Designing a minibinder against the translation inhibitor RaiA

The target is the ribosome-associated translation inhibitor RaiA from Cytophagales, or possibly one domain of it: MQVIIKSVHFTAGSDLEKYATEKIERLKKFNDQIIRAHVTLSLESGSSPEKRSCEVLLSIPGEDPYLKKTASSFEEAINQAADALEKVLRRMKPR

The starting binder has 88 residues: SLRDRSALRGARLVLARRGPRFARRYARLERAFVRRVDRLGAAERRRVYGEFRHLAGDEDPDPDVTIVPIPSPDRFLDRFEALVRRLA

Folding the sequences together gives this model.
């Protein structure tokens, strides 16, 4: 599984990129057909001070699910996005 | 809302991955959807966006999470078109 990380409106440090990569790579335990994960980390402009988001678009044969989680820190957004994606992958895994 | 905008964006990204035919059909329907939804009152707009997210397969109650699975692009687009037509 290839993990591609992009940051928008900030520069992610190597520790954050490593954290995101490791958390997202764990998803292969729930679906071994995942080809790629496109992860976008963003500072969201808007009225709320809680404006860090993690978008994930998975490439799986036949399906390309999208998930976005917004939180007060990138690590929280990444962790919660991975947890939510785990639930999506479990619902998709009939066989 | 941010969740509603993210759902529209997510559907666009998912369908673009599935092919240019899906991307073009979605873009046309999305434009019509937004125009027609903008005429609705706040309560009806919330209900209609909820229906959109349900058609896309989002059943997560967390308002900070946007999910767009779209397991069948053809079925989603047929149902989305029916929704847009009901708003005419």

The site centers on the target strand running from Tyr66 to Thr70, with neighboring strands, a loop and a helix around it. The binder pairs its own strand with this one through backbone hydrogen bonds, while its first helix lies across the target's sheet. All structures and outcomes here are computed predictions, untested by experiment. Each variant is compared with the parent sequence, the best design so far, and every change is made in the binder.

With phenylalanine in place of Leu2 and methionine in place of Arg18, predicted binding drops. Leu2 only grazes the target, but Arg18 hydrogen-bonds to the backbone of target Gly62 and forms a salt bridge with target Asp64. The variant has no reliable modelled pose. Losing the charge is a plausible cause, since methionine cannot pair with a carboxylate.

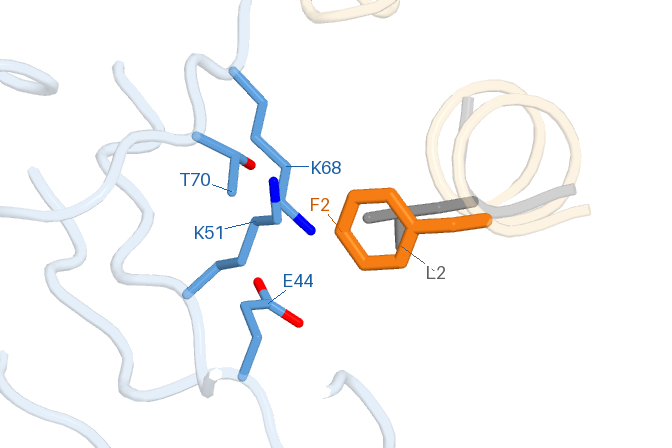
Phenylalanine in place of Leu2 near target Lys68 and Thr70, with the old side chain gray, the new one orange and target residues blue. These views use one predicted model apiece and draw its polar contacts as dashes; some don't hold up in repeat predictions, and the text doesn't count them.

Given glutamate in place of Asp60 and leucine in place of Ile67, the binder is predicted to engage the target more readily. Loop position 60 has no lasting contact either way, and strand position 67 rests against target Leu67 and Val88 with either side chain, so the contacts do not explain the gain. Both changes enter the parent sequence.

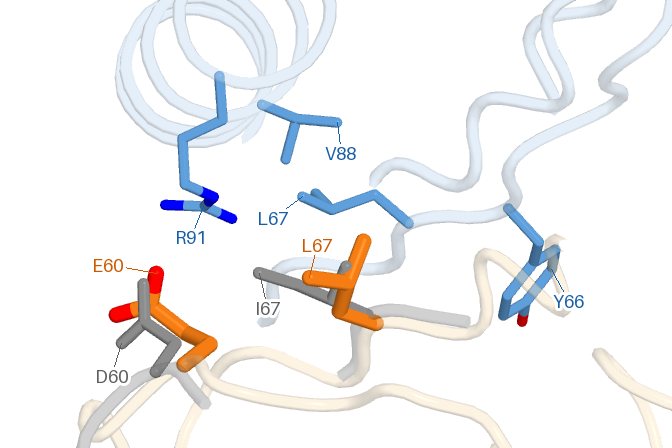
Leucine in place of Ile67 and glutamate in place of Asp60, with target Leu67, Val88 and Arg91.

Histidine in place of Leu2, glycine in place of Ser6 and glutamate in place of Asp62 greatly hinder recognition, the model suggests. In the parent, Ser6 hydrogen-bonds to target Lys68 and Asp62 pairs with target Lys69. The variant cannot be placed with confidence. Glycine lacks the hydroxyl and tends to loosen helices, which may contribute.

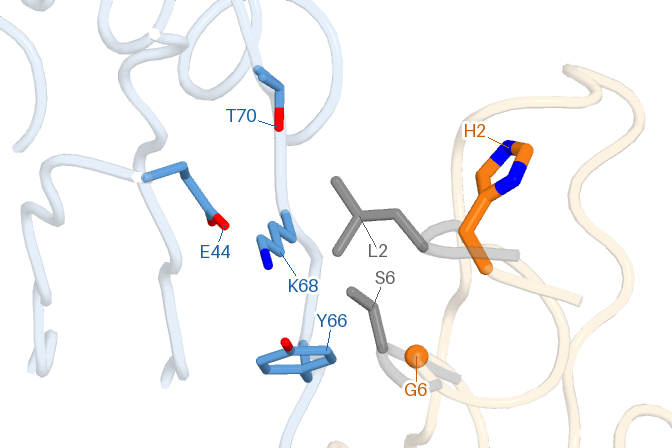
Histidine in place of Leu2 and glycine in place of Ser6, with target Glu44, Lys68 and Thr70.

For asparagine in place of Asp64 and isoleucine in place of Leu67, the predicted direction is sharply downward. The binder's Asp64 lies against target Lys69 and makes a backbone hydrogen bond with target Thr70, while position 67 merely reverts to its starting residue. No dependable pose emerges, and the contacts do not explain why such mild changes cost so much.

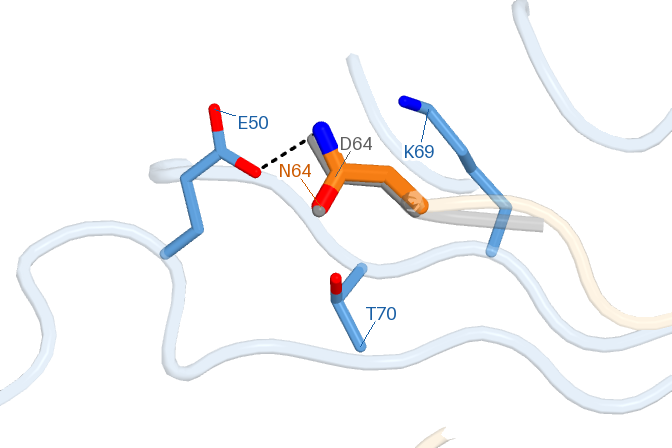
Asparagine in place of Asp64, with target Glu50, Lys69 and Thr70.

Owing to lysine in place of Arg18 and glutamine in place of Asp62, the modelled complex weakens greatly. Arg18 only brushes the target in this parent, and lysine actually gains a hydrogen bond to the backbone of target Gly62. Neutral Gln62, however, gives up the salt bridge to target Lys69, the more visible loss.

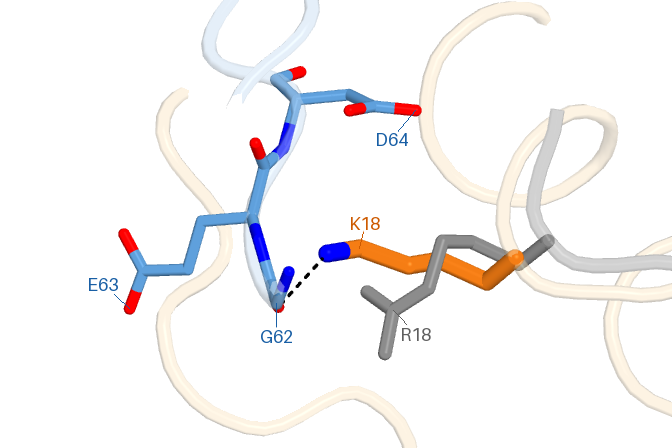
Lysine in place of Arg18, with target Gly62, Glu63 and Asp64.

Carrying asparagine in place of Asp62, aspartate in place of Thr66 and tyrosine in place of Pro69, the binder is expected to underperform the parent sequence. Proline scarcely reaches target Pro65, whereas tyrosine lies against target Glu63 and Met92 and hydrogen-bonds to the glutamate. Asp66 keeps the backbone bond to target Lys68, although aspartate generally suits strands poorly. That drawback and the lost salt bridge at position 62 may outweigh the new contacts.

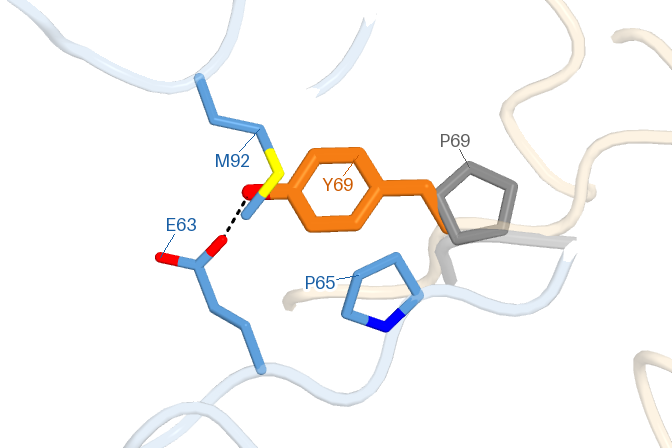
Tyrosine in place of Pro69, with target Glu63, Pro65 and Met92.

With valine in place of Arg9 and alanine in place of Leu13, predicted binding falls. The first helix loses both the salt bridge from Arg9 to target Glu55 and the packing of Leu13 on target Tyr66. The replacements are probably too short to reach the sheet, and valine has no charge to offer.

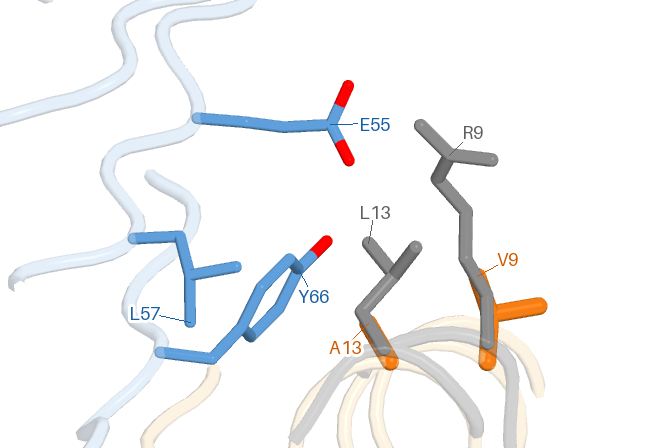
Alanine in place of Leu13 and valine in place of Arg9, with target Glu55, Leu57 and Tyr66.

Given asparagine in place of Arg9 and histidine in place of Asp64, the binder is predicted to bind far less readily. Asparagine cannot form the salt bridge to target Glu55, and histidine puts a ring where the strand pairing ends at target Thr70. With no trustworthy pose, their effects cannot be separated.

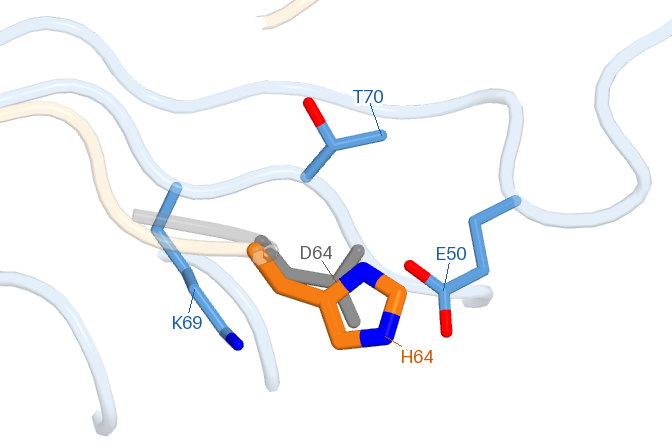
Histidine in place of Asp64, with target Glu50, Lys69 and Thr70.

Isoleucine in place of Leu2, histidine in place of Arg17 and leucine in place of Asp64 severely hinder recognition in the model. The parent's Arg17 sits near the like charge of target Arg36, but hydrogen-bonds to target His38 and Ser59, packs against target Leu57 and pairs with target Asp64. The variant has no settled pose. Histidine may fit this network poorly, and leucine may be too hydrophobic beside target Lys69.

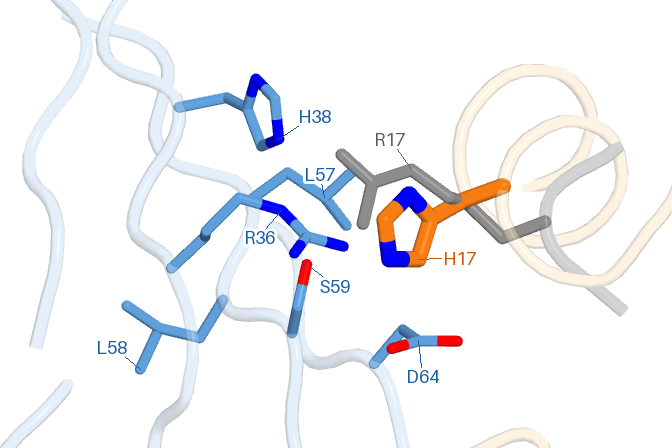
Histidine in place of Arg17, with target Arg36, His38, Leu57, Ser59 and Asp64.

For tryptophan in place of Ser6, isoleucine in place of Val14 and asparagine in place of Asp64, the computed trend is steeply downward. Ser6 bonds to target Lys68 and Val14 rests on target Tyr66, so enlarging both could crowd the helix off the sheet. This remains conjecture, because the variant's position on the target is uncertain.

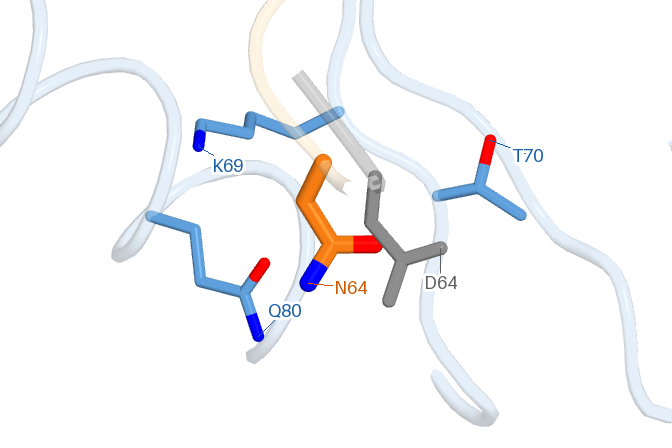
Asparagine in place of Asp64, with target Lys69, Thr70 and Gln80.

Owing to histidine in place of Phe22, asparagine in place of Asp64 and leucine in place of Pro69, the predicted complex strengthens greatly. Position 22, in the second helix, makes no steady contact before or after. Asn64 keeps the backbone bond and now packs against target Thr70 as well as Lys69, so asparagine is not always harmful here. Leu69 covers target Glu63, Pro65 and Met92, a largely nonpolar patch that proline scarcely reaches. Elsewhere, the binder's Glu60 gains a salt bridge to target Arg91, while its Leu67 loses touch with target Leu67. The added packing is an attractive explanation, though no change is tested alone. All three enter the parent sequence.

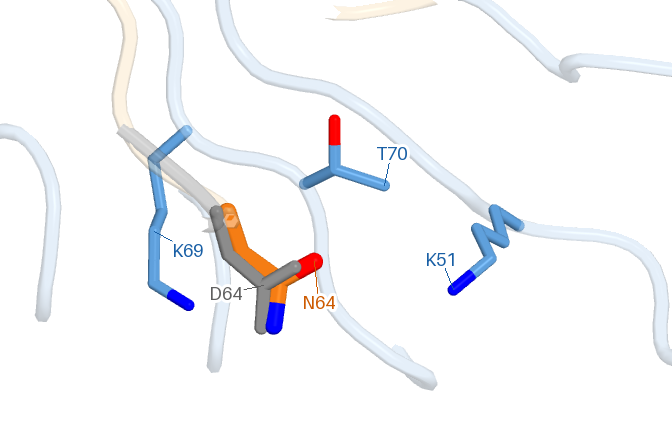
Asparagine in place of Asp64, with target Lys51, Lys69 and Thr70.

With glutamine in place of Arg9, histidine in place of Arg18 and alanine in place of Val65, the binder is expected to trail the parent sequence. Gln9 holds target Glu55 by a hydrogen bond rather than a salt bridge, and His18 lets go of target Gly62 and Asp64. Ala65 still meets target Lys69 but misses target Leu67. The bridge from the binder's Glu60 also disappears, so the cost may be spread over several losses.

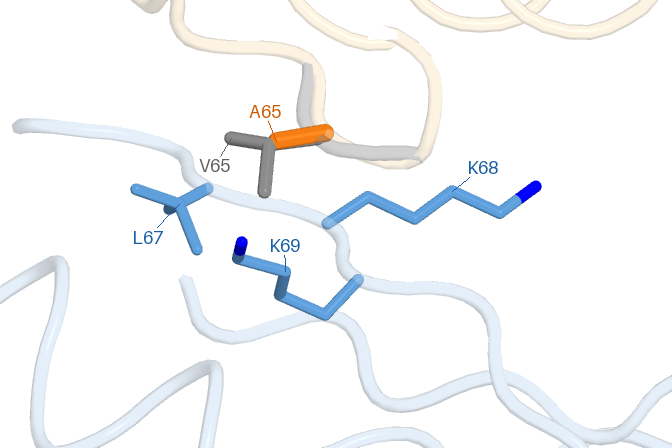
Alanine in place of Val65, with target Leu67, Lys68 and Lys69.

Given aspartate in place of Arg17 and methionine in place of Leu67, predicted binding declines. Asp17 gains a salt bridge to target Arg36 and keeps its bond to target Ser59, but loses target His38 and faces the like charge of target Asp64. Met67 only skims target Val88, where leucine packs. The binder's Glu60 and Leu69 also lose target Arg91 and Met92, suggesting a looser hold on the target's helix.

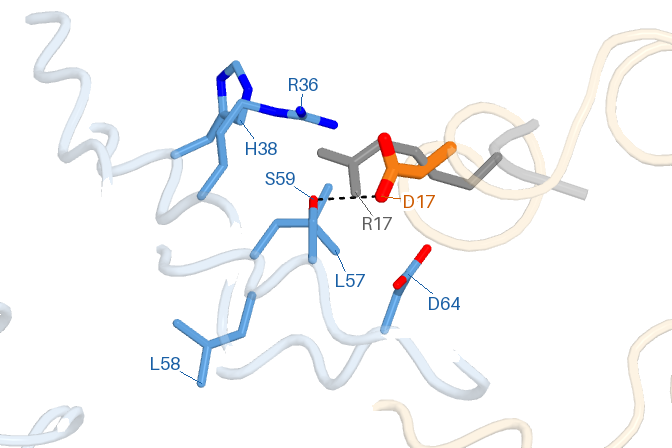
Aspartate in place of Arg17, with target Arg36, His38, Ser59 and Asp64.

With aspartate in place of Glu60 and proline in place of Val65, the binder is expected to bind much less readily. The shorter Asp60 no longer reaches target Arg91, and Pro65 loses target Leu67. Next door, the binder's Asn64 trades its backbone-to-backbone bond with target Thr70 for a side-chain bond. Proline, with its constrained backbone and no amide hydrogen, probably distorts the strand pairing.

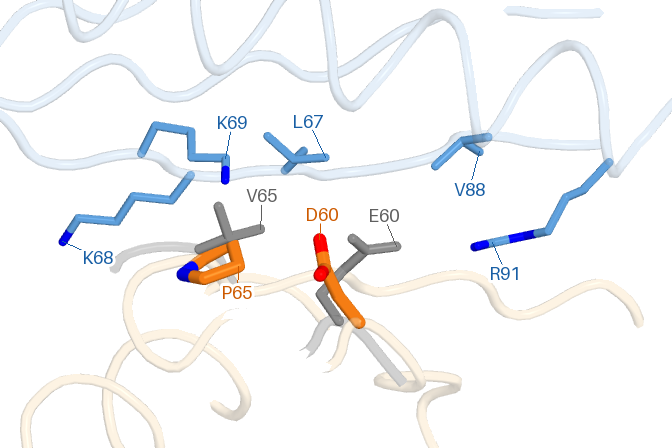
Proline in place of Val65 and aspartate in place of Glu60, with target Leu67, Lys69 and Arg91.

Proline in place of Asp62 and isoleucine in place of Leu67 hinder recognition, the model suggests. Ile67 touches target Leu67 as well as Val88, but Pro62 forfeits the salt bridge to target Lys69. The binder's Leu2, Glu60 and Asn64 also lose contacts with target Glu44, Arg91 and Thr70 respectively, which may reflect a reshaped loop.

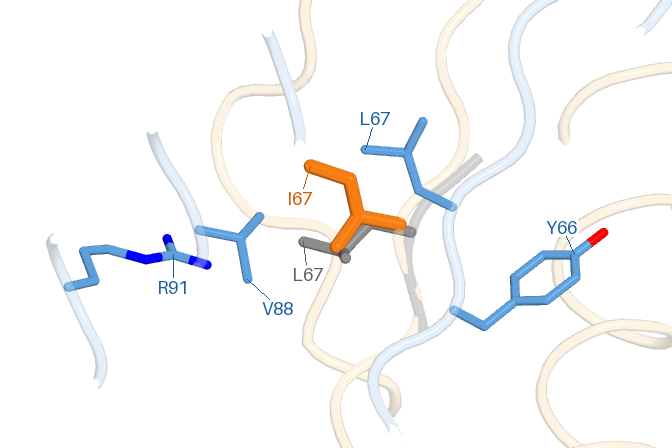
Isoleucine in place of Leu67, with target Tyr66, Leu67, Val88 and Arg91.

For alanine in place of Val14 and glutamate in place of Arg18, predicted binding heads strongly downward. Val14 touches the target only lightly, and alanine less still. Glu18 loses the hydrogen bond to target Gly62 and turns a salt bridge with target Asp64 into a meeting of like charges, making repulsion the likelier cause.

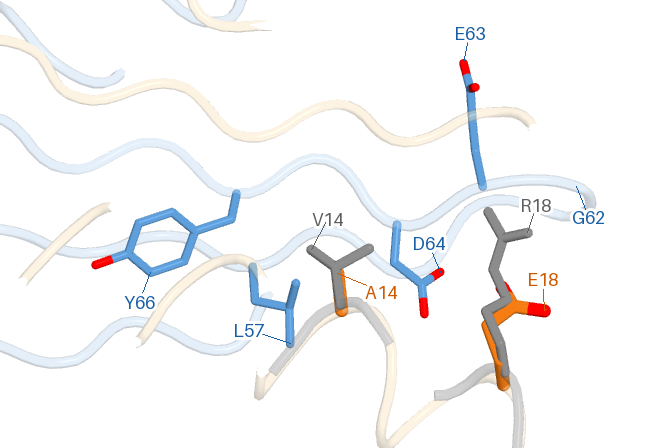
Glutamate in place of Arg18 and alanine in place of Val14, with target Gly62, Asp64 and Tyr66.

Owing to isoleucine in place of Glu60, asparagine in place of Asp62 and leucine in place of Ile70, the computed complex weakens. Position 70 grazes target Glu63 either way, and the binder's Leu69 slips off target Met92. The loop loses both salt bridges, to target Arg91 and Lys69, and a faint contact between Ile60 and target Leu67 seems poor compensation.

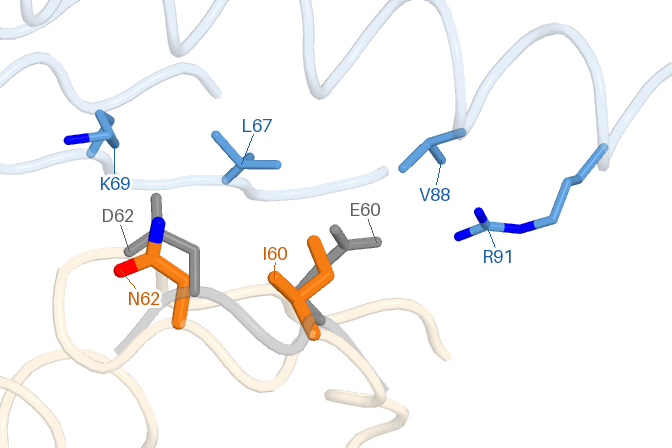
Isoleucine in place of Glu60 and asparagine in place of Asp62, with target Leu67, Lys69 and Arg91.

With glutamine in place of Arg17 and threonine in place of Val65, the binder is predicted to track the parent sequence closely. Gln17 loses the salt bridge and the bond to target His38, yet still packs against target Leu57 and hydrogen-bonds to target Ser59 and Asp64. Thr65, shaped like valine, keeps its packing and adds a hydrogen bond to target Lys69. Either both changes are tolerated or they offset each other, and the parent is retained.

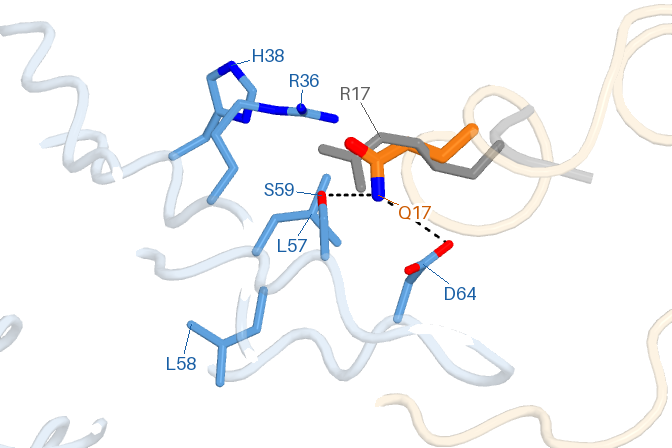
Glutamine in place of Arg17, with target His38, Leu57, Ser59 and Asp64.

Given aspartate in place of Asn64 and glutamate in place of Val65, predicted binding stays about level. The binder's Asp64 keeps its backbone bond to target Thr70 but loses its packing. Glu65 still lies against target Leu67 and Lys69 and adds a salt bridge to the lysine, perhaps balancing that loss. The parent is again retained.

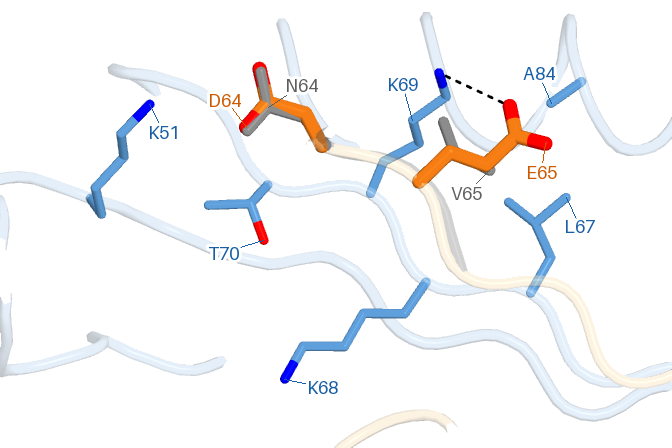
Aspartate in place of Asn64 and glutamate in place of Val65, with target Leu67, Lys69 and Thr70.

The best design carries His22, Glu60, Asn64, Leu67 and Leu69. It has a confidently modelled interface and is predicted to bind far better than the starting binder: SLRDRSALRGARLVLARRGPRHARRYARLERAFVRRVDRLGAAERRRVYGEFRHLAGDEEPDPNVTLVLIPSPDRFLDRFEALVRRLA

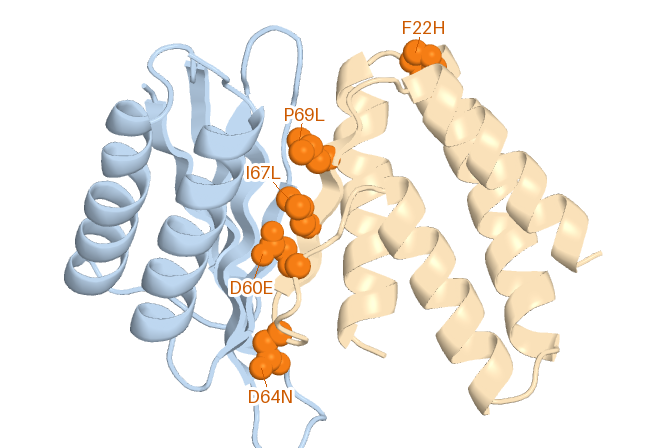
The final complex, with the target pale blue, the binder pale orange and side chains that differ from the start shown as orange spheres.

The predictions favor a binder whose positions 64, 66 and 68 pair through the backbone with target Thr70, Lys68 and Tyr66. Along this strand they favor asparagine or aspartate at 64, leucine at 67 against target Val88, and leucine at 69 against target Pro65 and Met92. Position 65 appears to accept valine, threonine or glutamate, all of which cover target Leu67 and Lys69. In the preceding loop, Glu60 and Asp62 suit target Arg91 and Lys69.

On the binder's first helix, the predictions favor a small Ser6 by target Lys68, Leu13 on target Tyr66, and arginines at 9 and 18 facing target Glu55 and Asp64. Position 17 suits a long hydrogen-bond donor, either arginine or glutamine. They disfavor acidic side chains near target Asp64, loss of the loop's negative charges, and alanine or proline at 65. Because every variant combines changes, each of these preferences remains an inference.